Side-chain substitutions in a minibinder against phosphoheptose isomerase

The binding site on phosphoheptose isomerase poses a mixed chemical problem. Aliphatic side chains lie among lysines, asparagines and glycine-containing loops, so a binder must cover nonpolar surface while accommodating charges and backbone groups that would otherwise face water. All structures and binding effects described here are computational predictions, and none has been measured.

Target sequence: MKEIIKESINLKNNLLDDDELISNILKAVNVIVSSIKLGKKLLIAGNGGSAADSQHIAAELIGRLNIKDRNPIPAIALTTDSSILTAVSNDFGFEFVFEKQLQALANPGDVFLVISTSGNSINLINAVKKSKNLGIISIALLGKDGGILKDLVDIPIIVKHDNTQRIQEAHILIEHIICELVEQRISLIQL

Starting minibinder, 65 residues: MEEAIRAVQRGELTDDNLRFILARIDPADGVVGRAFRRLLYLFADGEPIPEDLKREMVAFLRSLQ

Predicted structure:
Amino acid sequence: MKEIIKESINLKNNLLDDDELISNILKAVNVIVSSIKLGKKLLIAGNGGSAADSQHIAAELIGRLNIKDRNPIPAIALTTDSSILTAVSNDFGFEFVFEKQLQALANPGDVFLVISTSGNSINLINAVKKSKNLGIISIALLGKDGGILKDLVDIPIIVKHDNTQRIQEAHILIEHIICELVEQRISLIQL
Amino acid sequence: MEEAIRAVQRGELTDDNLRFILARIDPADGVVGRAFRRLLYLFADGEPIPEDLKREMVAFLRSLQ
């Protein structure tokens, strides 16, 4: 038990020394803030635990984190509508569940955030490929070696570790950092 | 329109210039969509706009006249 806690602590300590990761977190914040200022939104997708992360981010932005009386920040998790997920899966295939939603809901200037510990999930790869033609910027929270997605998205944020659960612990930390910085930046602009 | 074209040519874009351009993009036009994606990324990061991207965006805006 204590060794698992230590492993999670050590992984987070390693993030402090990863200048590329830190730089890309800041780029992600800049892009999201710019998109929100233009009246656009954040779309978020992931599988399994990363699907839960997707709706967690949406709740933080629409609700609040630290700033009590701010306006909602527009965000949509593509992971929550079971009718859409089952209909698209049954009629087209599970590999299209995020792509179809992106195609229907995204507007030029929106931002697409994908969350994948492997970087190799087919339904996310398909959605990111589609996003390139929709005029939207893509960001990925990744693990391991970043997989295929690291080379497809505009901004890859890679937690270099092998264990999915340890990666997901670091992902939720980074998600909170992004949401907190976006909230602060948007509130200072007084939209 | 002239203000937006000049802003692109000078590489001195404002939020209002970007909103103007966005309002005129056909979501089905993948070529313009990809160009705008590059433009927004550079703007958000405070980077200079390459000359090829300036020409592409100016050509797009002029095609609407």

The binder meets the target through helix 2, helix 3 and the loop between them. Each mutant is made from and compared with the working design, the best sequence up to that point, which is initially the starting minibinder. Mutations always refer to the binder.

(1) L18E places a carboxylate in helix 2, where binder Leu18 rests against target Leu38. The mutation is predicted to destabilize the complex, and the working design is kept. No reliable binding pose emerges for the mutant. A likely reason is that glutamate offers less nonpolar surface and is costly to strip of water beside a leucine.

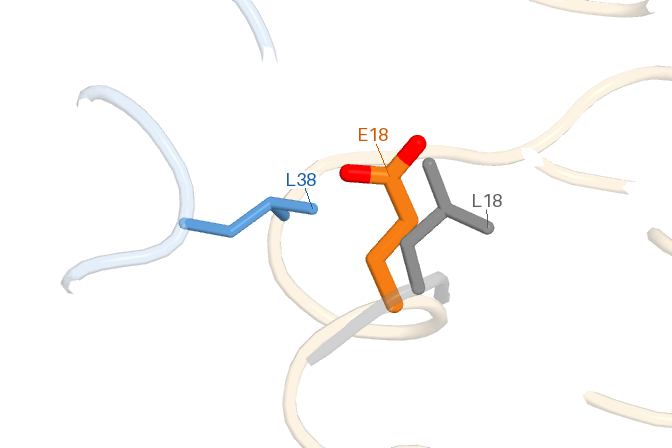
L18E laid onto the earlier design's pose near target Leu38, with the old side chain in gray, the new one in orange and target residues in blue. In every panel, a dashed line is a polar contact in that particular model; the text counts only contacts that most of the models share.

(2) Y41W enlarges binder Tyr41 in helix 3, whose ring lies against target Val31, Ile137 and Ile155. Relative to the working design, it weakens the predicted association and is set aside. The mutant cannot be placed on the target with confidence. Since both residues are aromatic, the difficulty may lie in fitting the larger indole onto this patch.

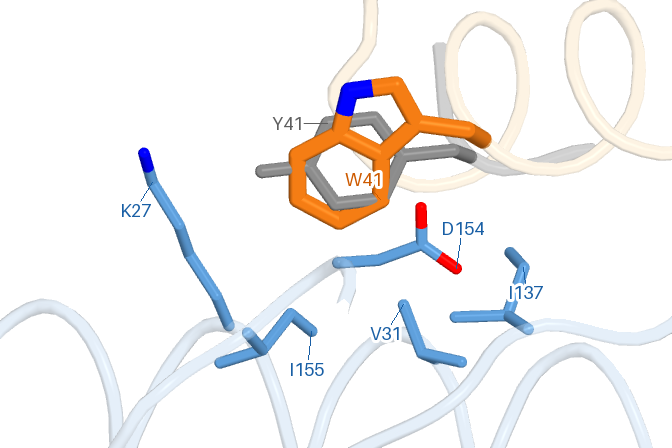
Y41W with target Lys27, Val31, Ile137, Asp154 and Ile155.

(3) F43V shrinks binder Phe43, a helix 3 residue that only grazes target Ser34. Predicted binding is about level with the working design, which retains phenylalanine. Valine makes no consistent target contact, while binder Arg37 gains packing against target Lys132. The ring at position 43 appears to contribute little to the interface.

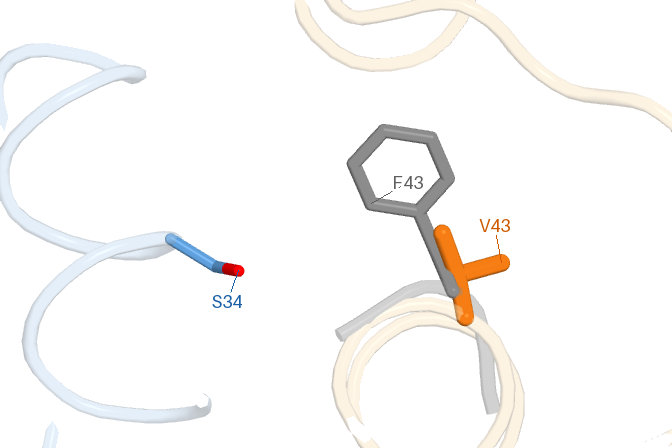
F43V beside target Ser34.

(4) R37Y replaces binder Arg37 in helix 3, which lies along target Gly135, Ile136 and Ile137, forms a salt bridge with Asp154 and sits near the like charge of Lys132. The modelled complex is likely looser than with the working design, so arginine stays. No dependable pose is obtained. Losing the salt bridge plausibly costs more than is gained by removing repulsion from the lysine.

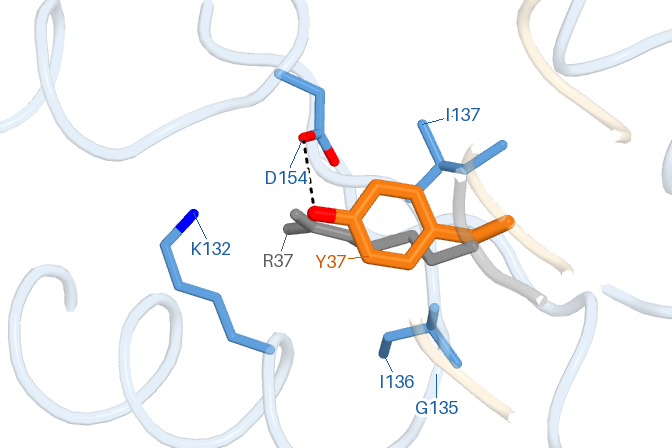
R37Y with target Lys132, Gly135, Ile136, Ile137 and Asp154.

(5) L40V shortens binder Leu40 in helix 3, which contacts target Leu38, Gly109 and Ile137. Its computed effect on binding is unfavorable, and it is not adopted. The new contacts are uncertain. Valine may be too short to span these residues, and its branching close to the backbone is also less suited to a helix.

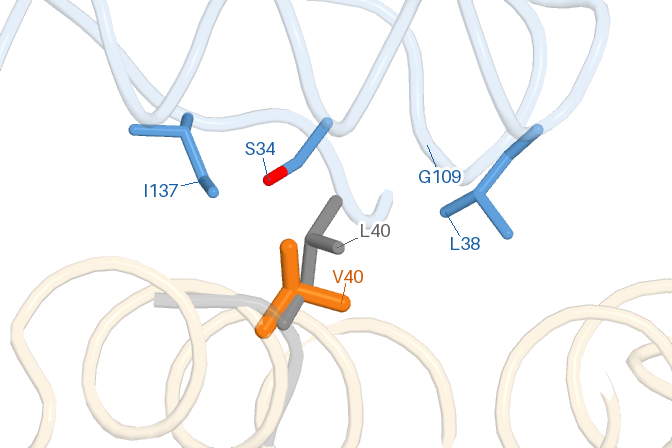
L40V with target Ser34, Leu38, Gly109 and Ile137.

(6) L18F/A44Q enlarges two binder residues: Leu18, which touches target Leu38, and Ala44 in helix 3, which touches target Val31. The pair is predicted to destabilize the complex, and neither mutation is kept. The bound arrangement is unresolved. Either larger side chain could crowd the interface, and glutamine also brings a polar amide toward a valine, but their effects cannot be separated.

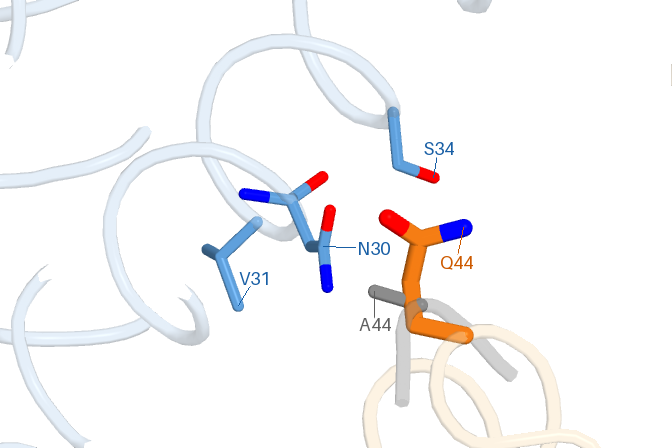
A44Q, from the double mutant, with target Asn30, Val31 and Ser34.

(7) I25K puts a charge in the binder's connecting loop, where Ile25 leans on target Pro108. The predicted association is weaker than that of the working design, which stands. The mutant has no well-defined pose. A compact hydrocarbon probably covers the proline ring better than a flexible, charged lysine does.

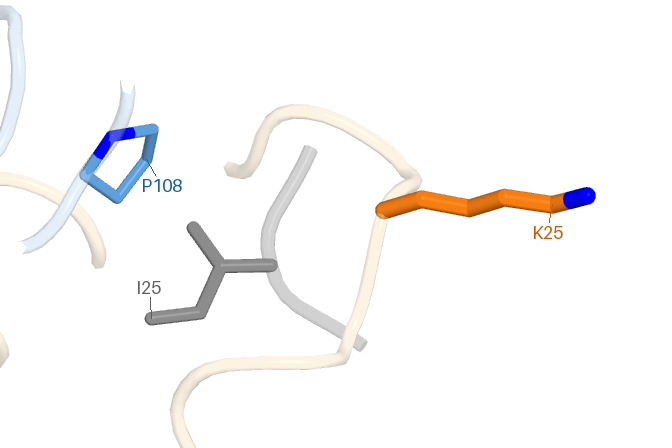
I25K laid onto the earlier design's pose beside target Pro108.

(8) G33N adds an amide side chain to helix 3, where binder Gly33 scarcely reaches target Gly135. Predicted binding places the mutant far above the working design, and G33N is carried forward. Asn33 hydrogen-bonds to the backbone of target Asn133 and packs against Leu134 and Gly135, while binder Arg37 gains contact with target Lys132. Asparagine seems to fill unused space and supply a partner for a backbone group. Replacing glycine may also steady the helix.

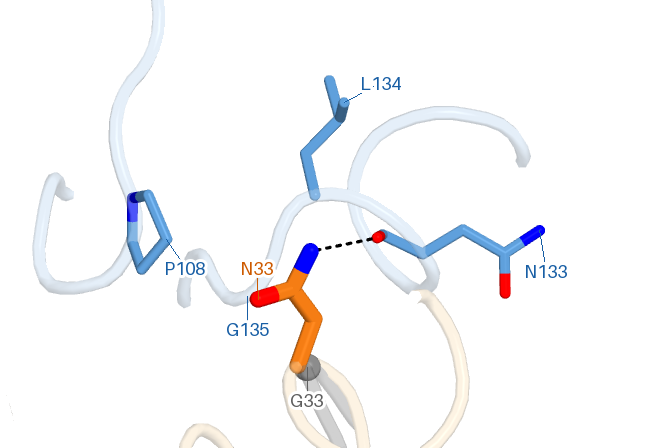
G33N with target Pro108, Asn133, Leu134 and Gly135.

(9) R37H substitutes an imidazole at binder Arg37, which now contacts target Lys132 and Gly135 through Ile137 while pairing with Asp154. The complex is expected to be much looser than with the working design, and the mutation is dropped. No trustworthy pose results. Histidine is shorter and mostly neutral, so, like tyrosine, it probably cannot reproduce arginine's charge pairing with the aspartate.

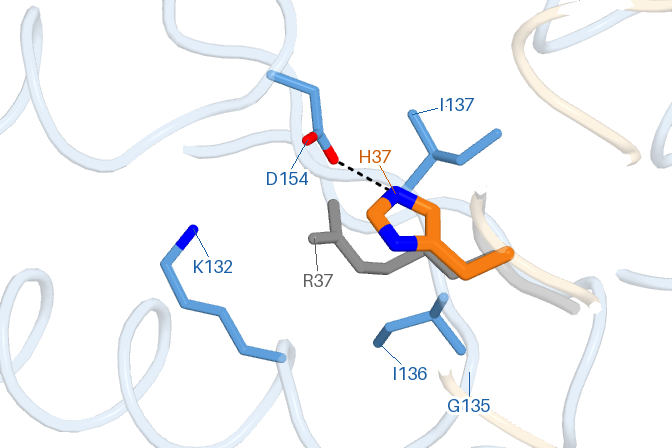
R37H with target Lys132, Gly135, Ile136, Ile137 and Asp154.

(10) R19W replaces binder Arg19 in helix 2, which hydrogen-bonds to the backbone of target Lys37. The computed effect on binding is strongly unfavorable, so arginine is retained. Contacts for the tryptophan cannot be assigned. Its rigid ring may be unable to present a hydrogen-bond donor where the flexible arginine does.

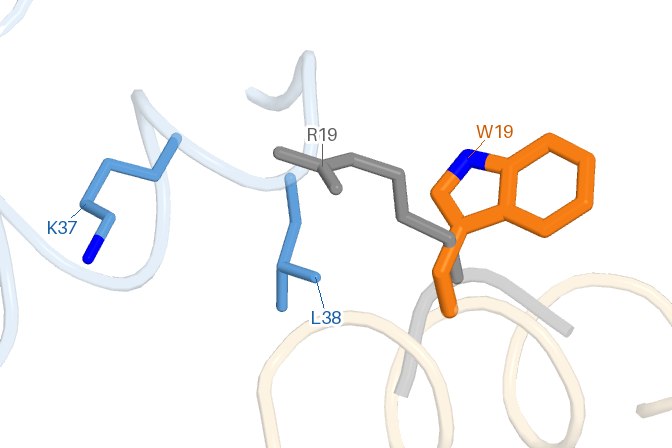
R19W with target Lys37 and Leu38.

(11) N33K/L40V alters binder Asn33, which bonds to the backbone of target Asn133 and touches Leu134 and Gly135, together with binder Leu40, which meets target Leu38, Gly109 and Ile137. The combination is predicted to destabilize the complex greatly and is discarded. Its pose is uncertain. L40V alone was already unfavorable in mutant 5. Lysine may additionally forfeit the backbone hydrogen bond, but its share of the loss is unknown.

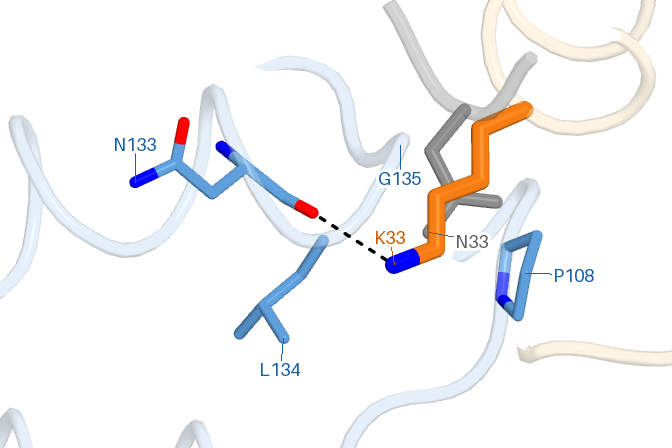
N33K, from the double mutant, with target Pro108, Asn133, Leu134 and Gly135.

(12) F36H puts a smaller, more polar ring at binder Phe36 in helix 3, which only brushes target Gly109. Relative to the working design, it sharply weakens the predicted association and is not kept. No reliable pose is found, and so slight a contact does not explain the loss. Phenylalanine may instead support the binder's own fold.

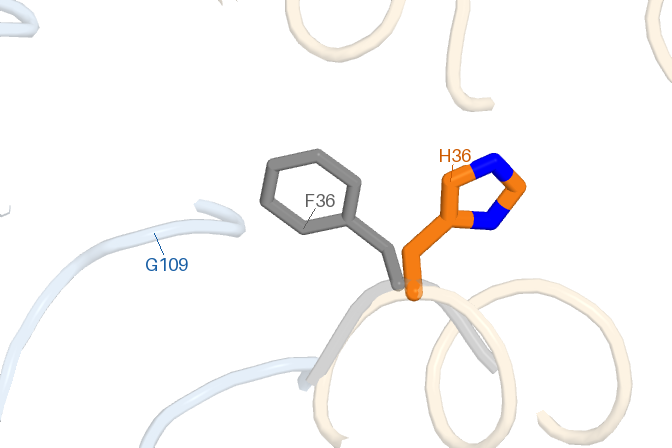
F36H beside target Gly109.

(13) R19W/G30S changes binder Arg19, the partner of the target Lys37 backbone, and binder Gly30 in helix 3, which has marginal contact with target Asn133. Predicted binding falls far below the working design, which is unchanged. The mutant cannot be positioned reliably. R19W alone gave a large loss and could account for this one, so little can be inferred about serine.

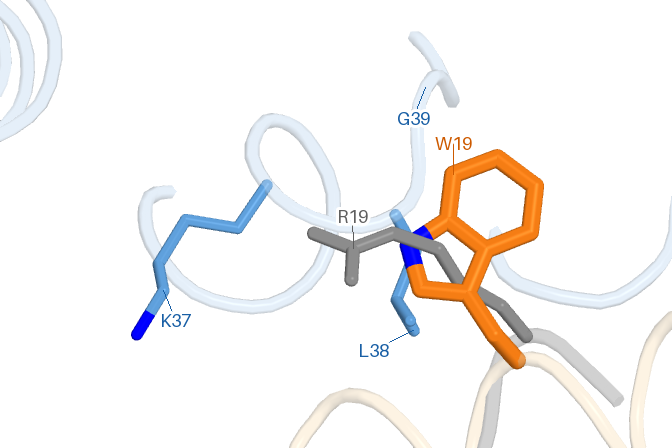
R19W, from the double mutant, with target Lys37, Leu38 and Gly39.

(14) D15E adds a methylene to binder Asp15 in helix 2, which forms a salt bridge with target Lys37. The modelled complex is likely about as tight as with the working design, and aspartate stays. Glutamate preserves the salt bridge and also packs against the lysine. The flexible target side chain can apparently accommodate an acid of either length.

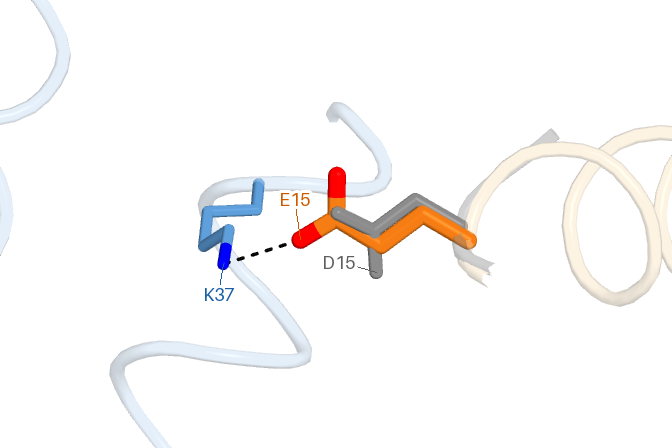
D15E beside target Lys37.

(15) L22V shortens binder Leu22 in helix 2, which in the working design touches target Leu38, Lys40 and Pro108. The computed effect on binding is favorable, and L22V joins the working design. Valine keeps the contacts with Lys40 and Pro108 but gives up Leu38, against which binder Arg19 now packs. The smaller residue may let helix 2 settle more comfortably on the target. The same substitution was unfavorable at position 40, so the preferred size depends on the local surface.

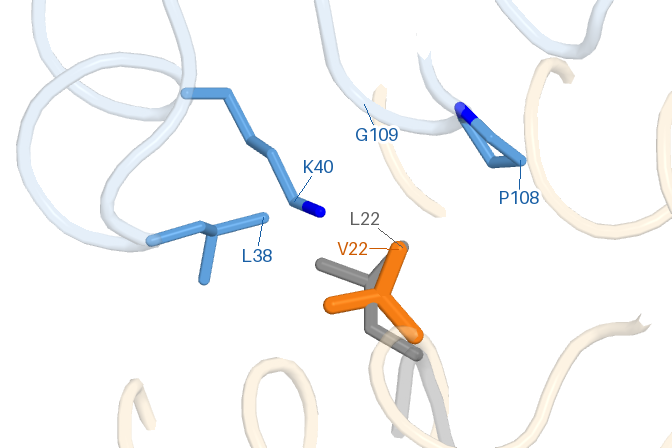
L22V with target Leu38, Lys40, Pro108 and Gly109.

(16) L18M exchanges binder Leu18, still against target Leu38, for an unbranched nonpolar residue. Predicted stability of the complex is essentially unchanged, and leucine is retained. Methionine maintains the Leu38 contact. Elsewhere, binder Asp45 trades packing on target Lys27 for a hydrogen bond to Asn30, while binder Leu40 and Tyr41 lose contact with target Leu38 and Val31, respectively. Unlike glutamate, methionine probably preserves the nonpolar character this position needs.

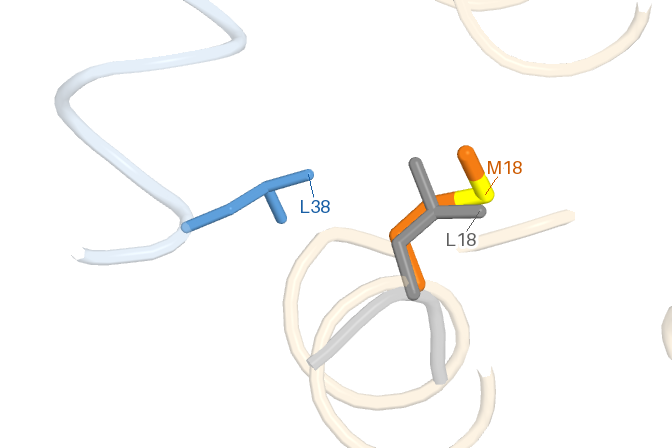
L18M beside target Leu38.

(17) G30K/D45Q modifies both ends of helix 3, where binder Gly30 hardly touches target Asn133 and binder Asp45 lies against target Lys27. The pair greatly strengthens the predicted association, and both mutations enter the working design. Lys30 packs against target Asn133. Gln45 keeps the Lys27 contact and hydrogen-bonds to that residue's backbone and to target Asn30. Binder Arg37 and Tyr41 lose packing on target Ile136 and Val31, respectively. The lysine's added surface and the amide's ability to donate hydrogen bonds may both help, but neither mutation is tested alone.

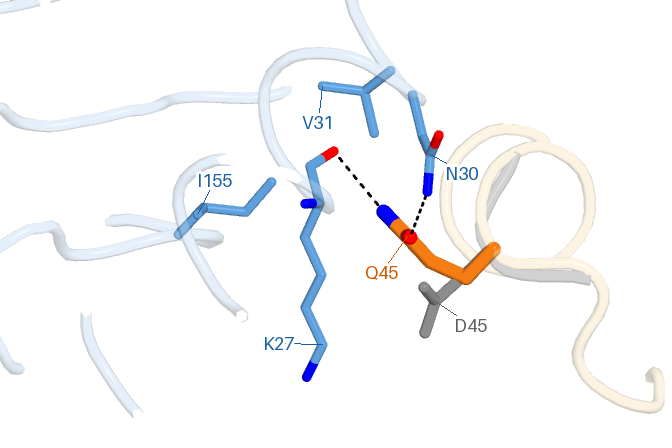
D45Q, from the double mutant, with target Lys27, Asn30, Val31 and Ile155.

(18) L18F/V22Y introduces aromatic rings at binder Leu18, next to target Leu38, and binder Val22, next to target Lys40 and Pro108. Predicted binding places the mutant far below the working design, and it is not adopted. Phe18 still touches Leu38, while Tyr22 hydrogen-bonds to the Leu38 backbone and keeps Lys40 but loses Pro108. Binder Arg19 and Leu40 lose their packing on target Leu38, and binder Pro27 leaves target Pro108. Binder Asp15, Phe36 and Tyr41 gain contact with target Leu38, Pro108 and Val31, respectively. Together the rings appear to force a poorer fit despite the new contacts, although neither can be blamed individually.

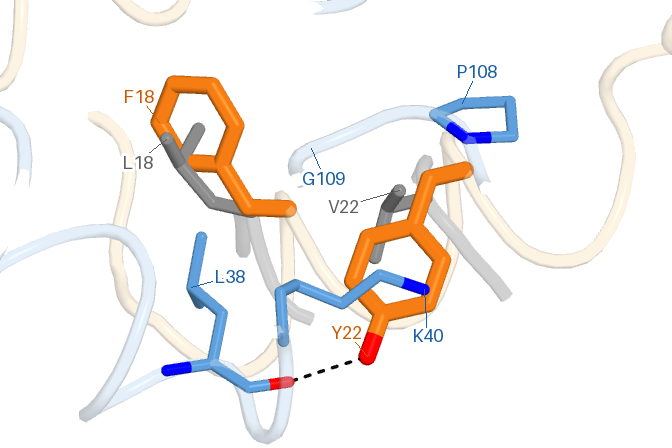
L18F/V22Y with target Leu38, Lys40, Pro108 and Gly109.

The best design overall is mutant 17, which carries L22V/G30K/G33N/D45Q. Its interface is modelled with confidence, and its predicted binding is far better than that of the starting minibinder.

Final sequence: MEEAIRAVQRGELTDDNLRFIVARIDPADKVVNRAFRRLLYLFAQGEPIPEDLKREMVAFLRSLQ

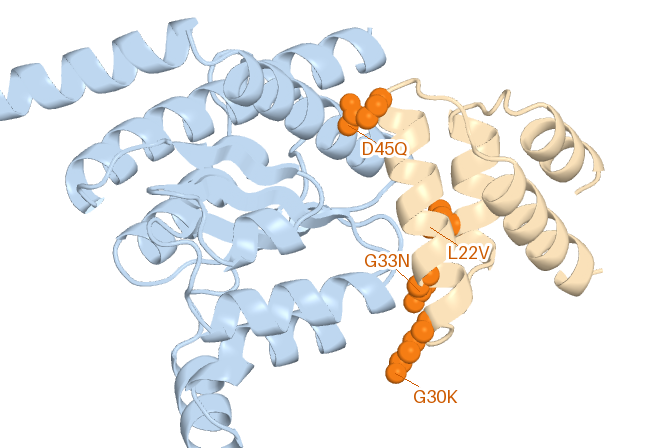
The whole final complex, with the target in pale blue, the binder in pale orange and side chains that differ from the start as orange spheres.

Against this target, the predictions favor a nonpolar center built from closely sized side chains. On the binder, that means leucine or methionine at position 18 against target Leu38, and Val22 and Ile25 around target Pro108. Binder Leu40 spans target Leu38, Gly109 and Ile137, and binder Tyr41 covers target Ile137 and Ile155. Binder Phe36 is worth keeping despite its minimal contact, whereas position 43 tolerates valine.

Around that center, the predictions favor polar side chains that reach the target's backbone and charges. Binder Asn33, bonded to the backbone of target Asn133, gives the clearest gain from a single mutation. Binder Arg19 bonds to the backbone of target Lys37, either acid at position 15 pairs with that lysine's charge, and binder Arg37 pairs with target Asp154. Binder Lys30 and Gln45 are favored as a pair. The changes to avoid are charges at positions 18 and 25, rings in place of the arginines at 19 and 37, histidine at 36, valine at 40, tryptophan at 41, and phenylalanine at 18 combined with a larger residue at 22 or 44.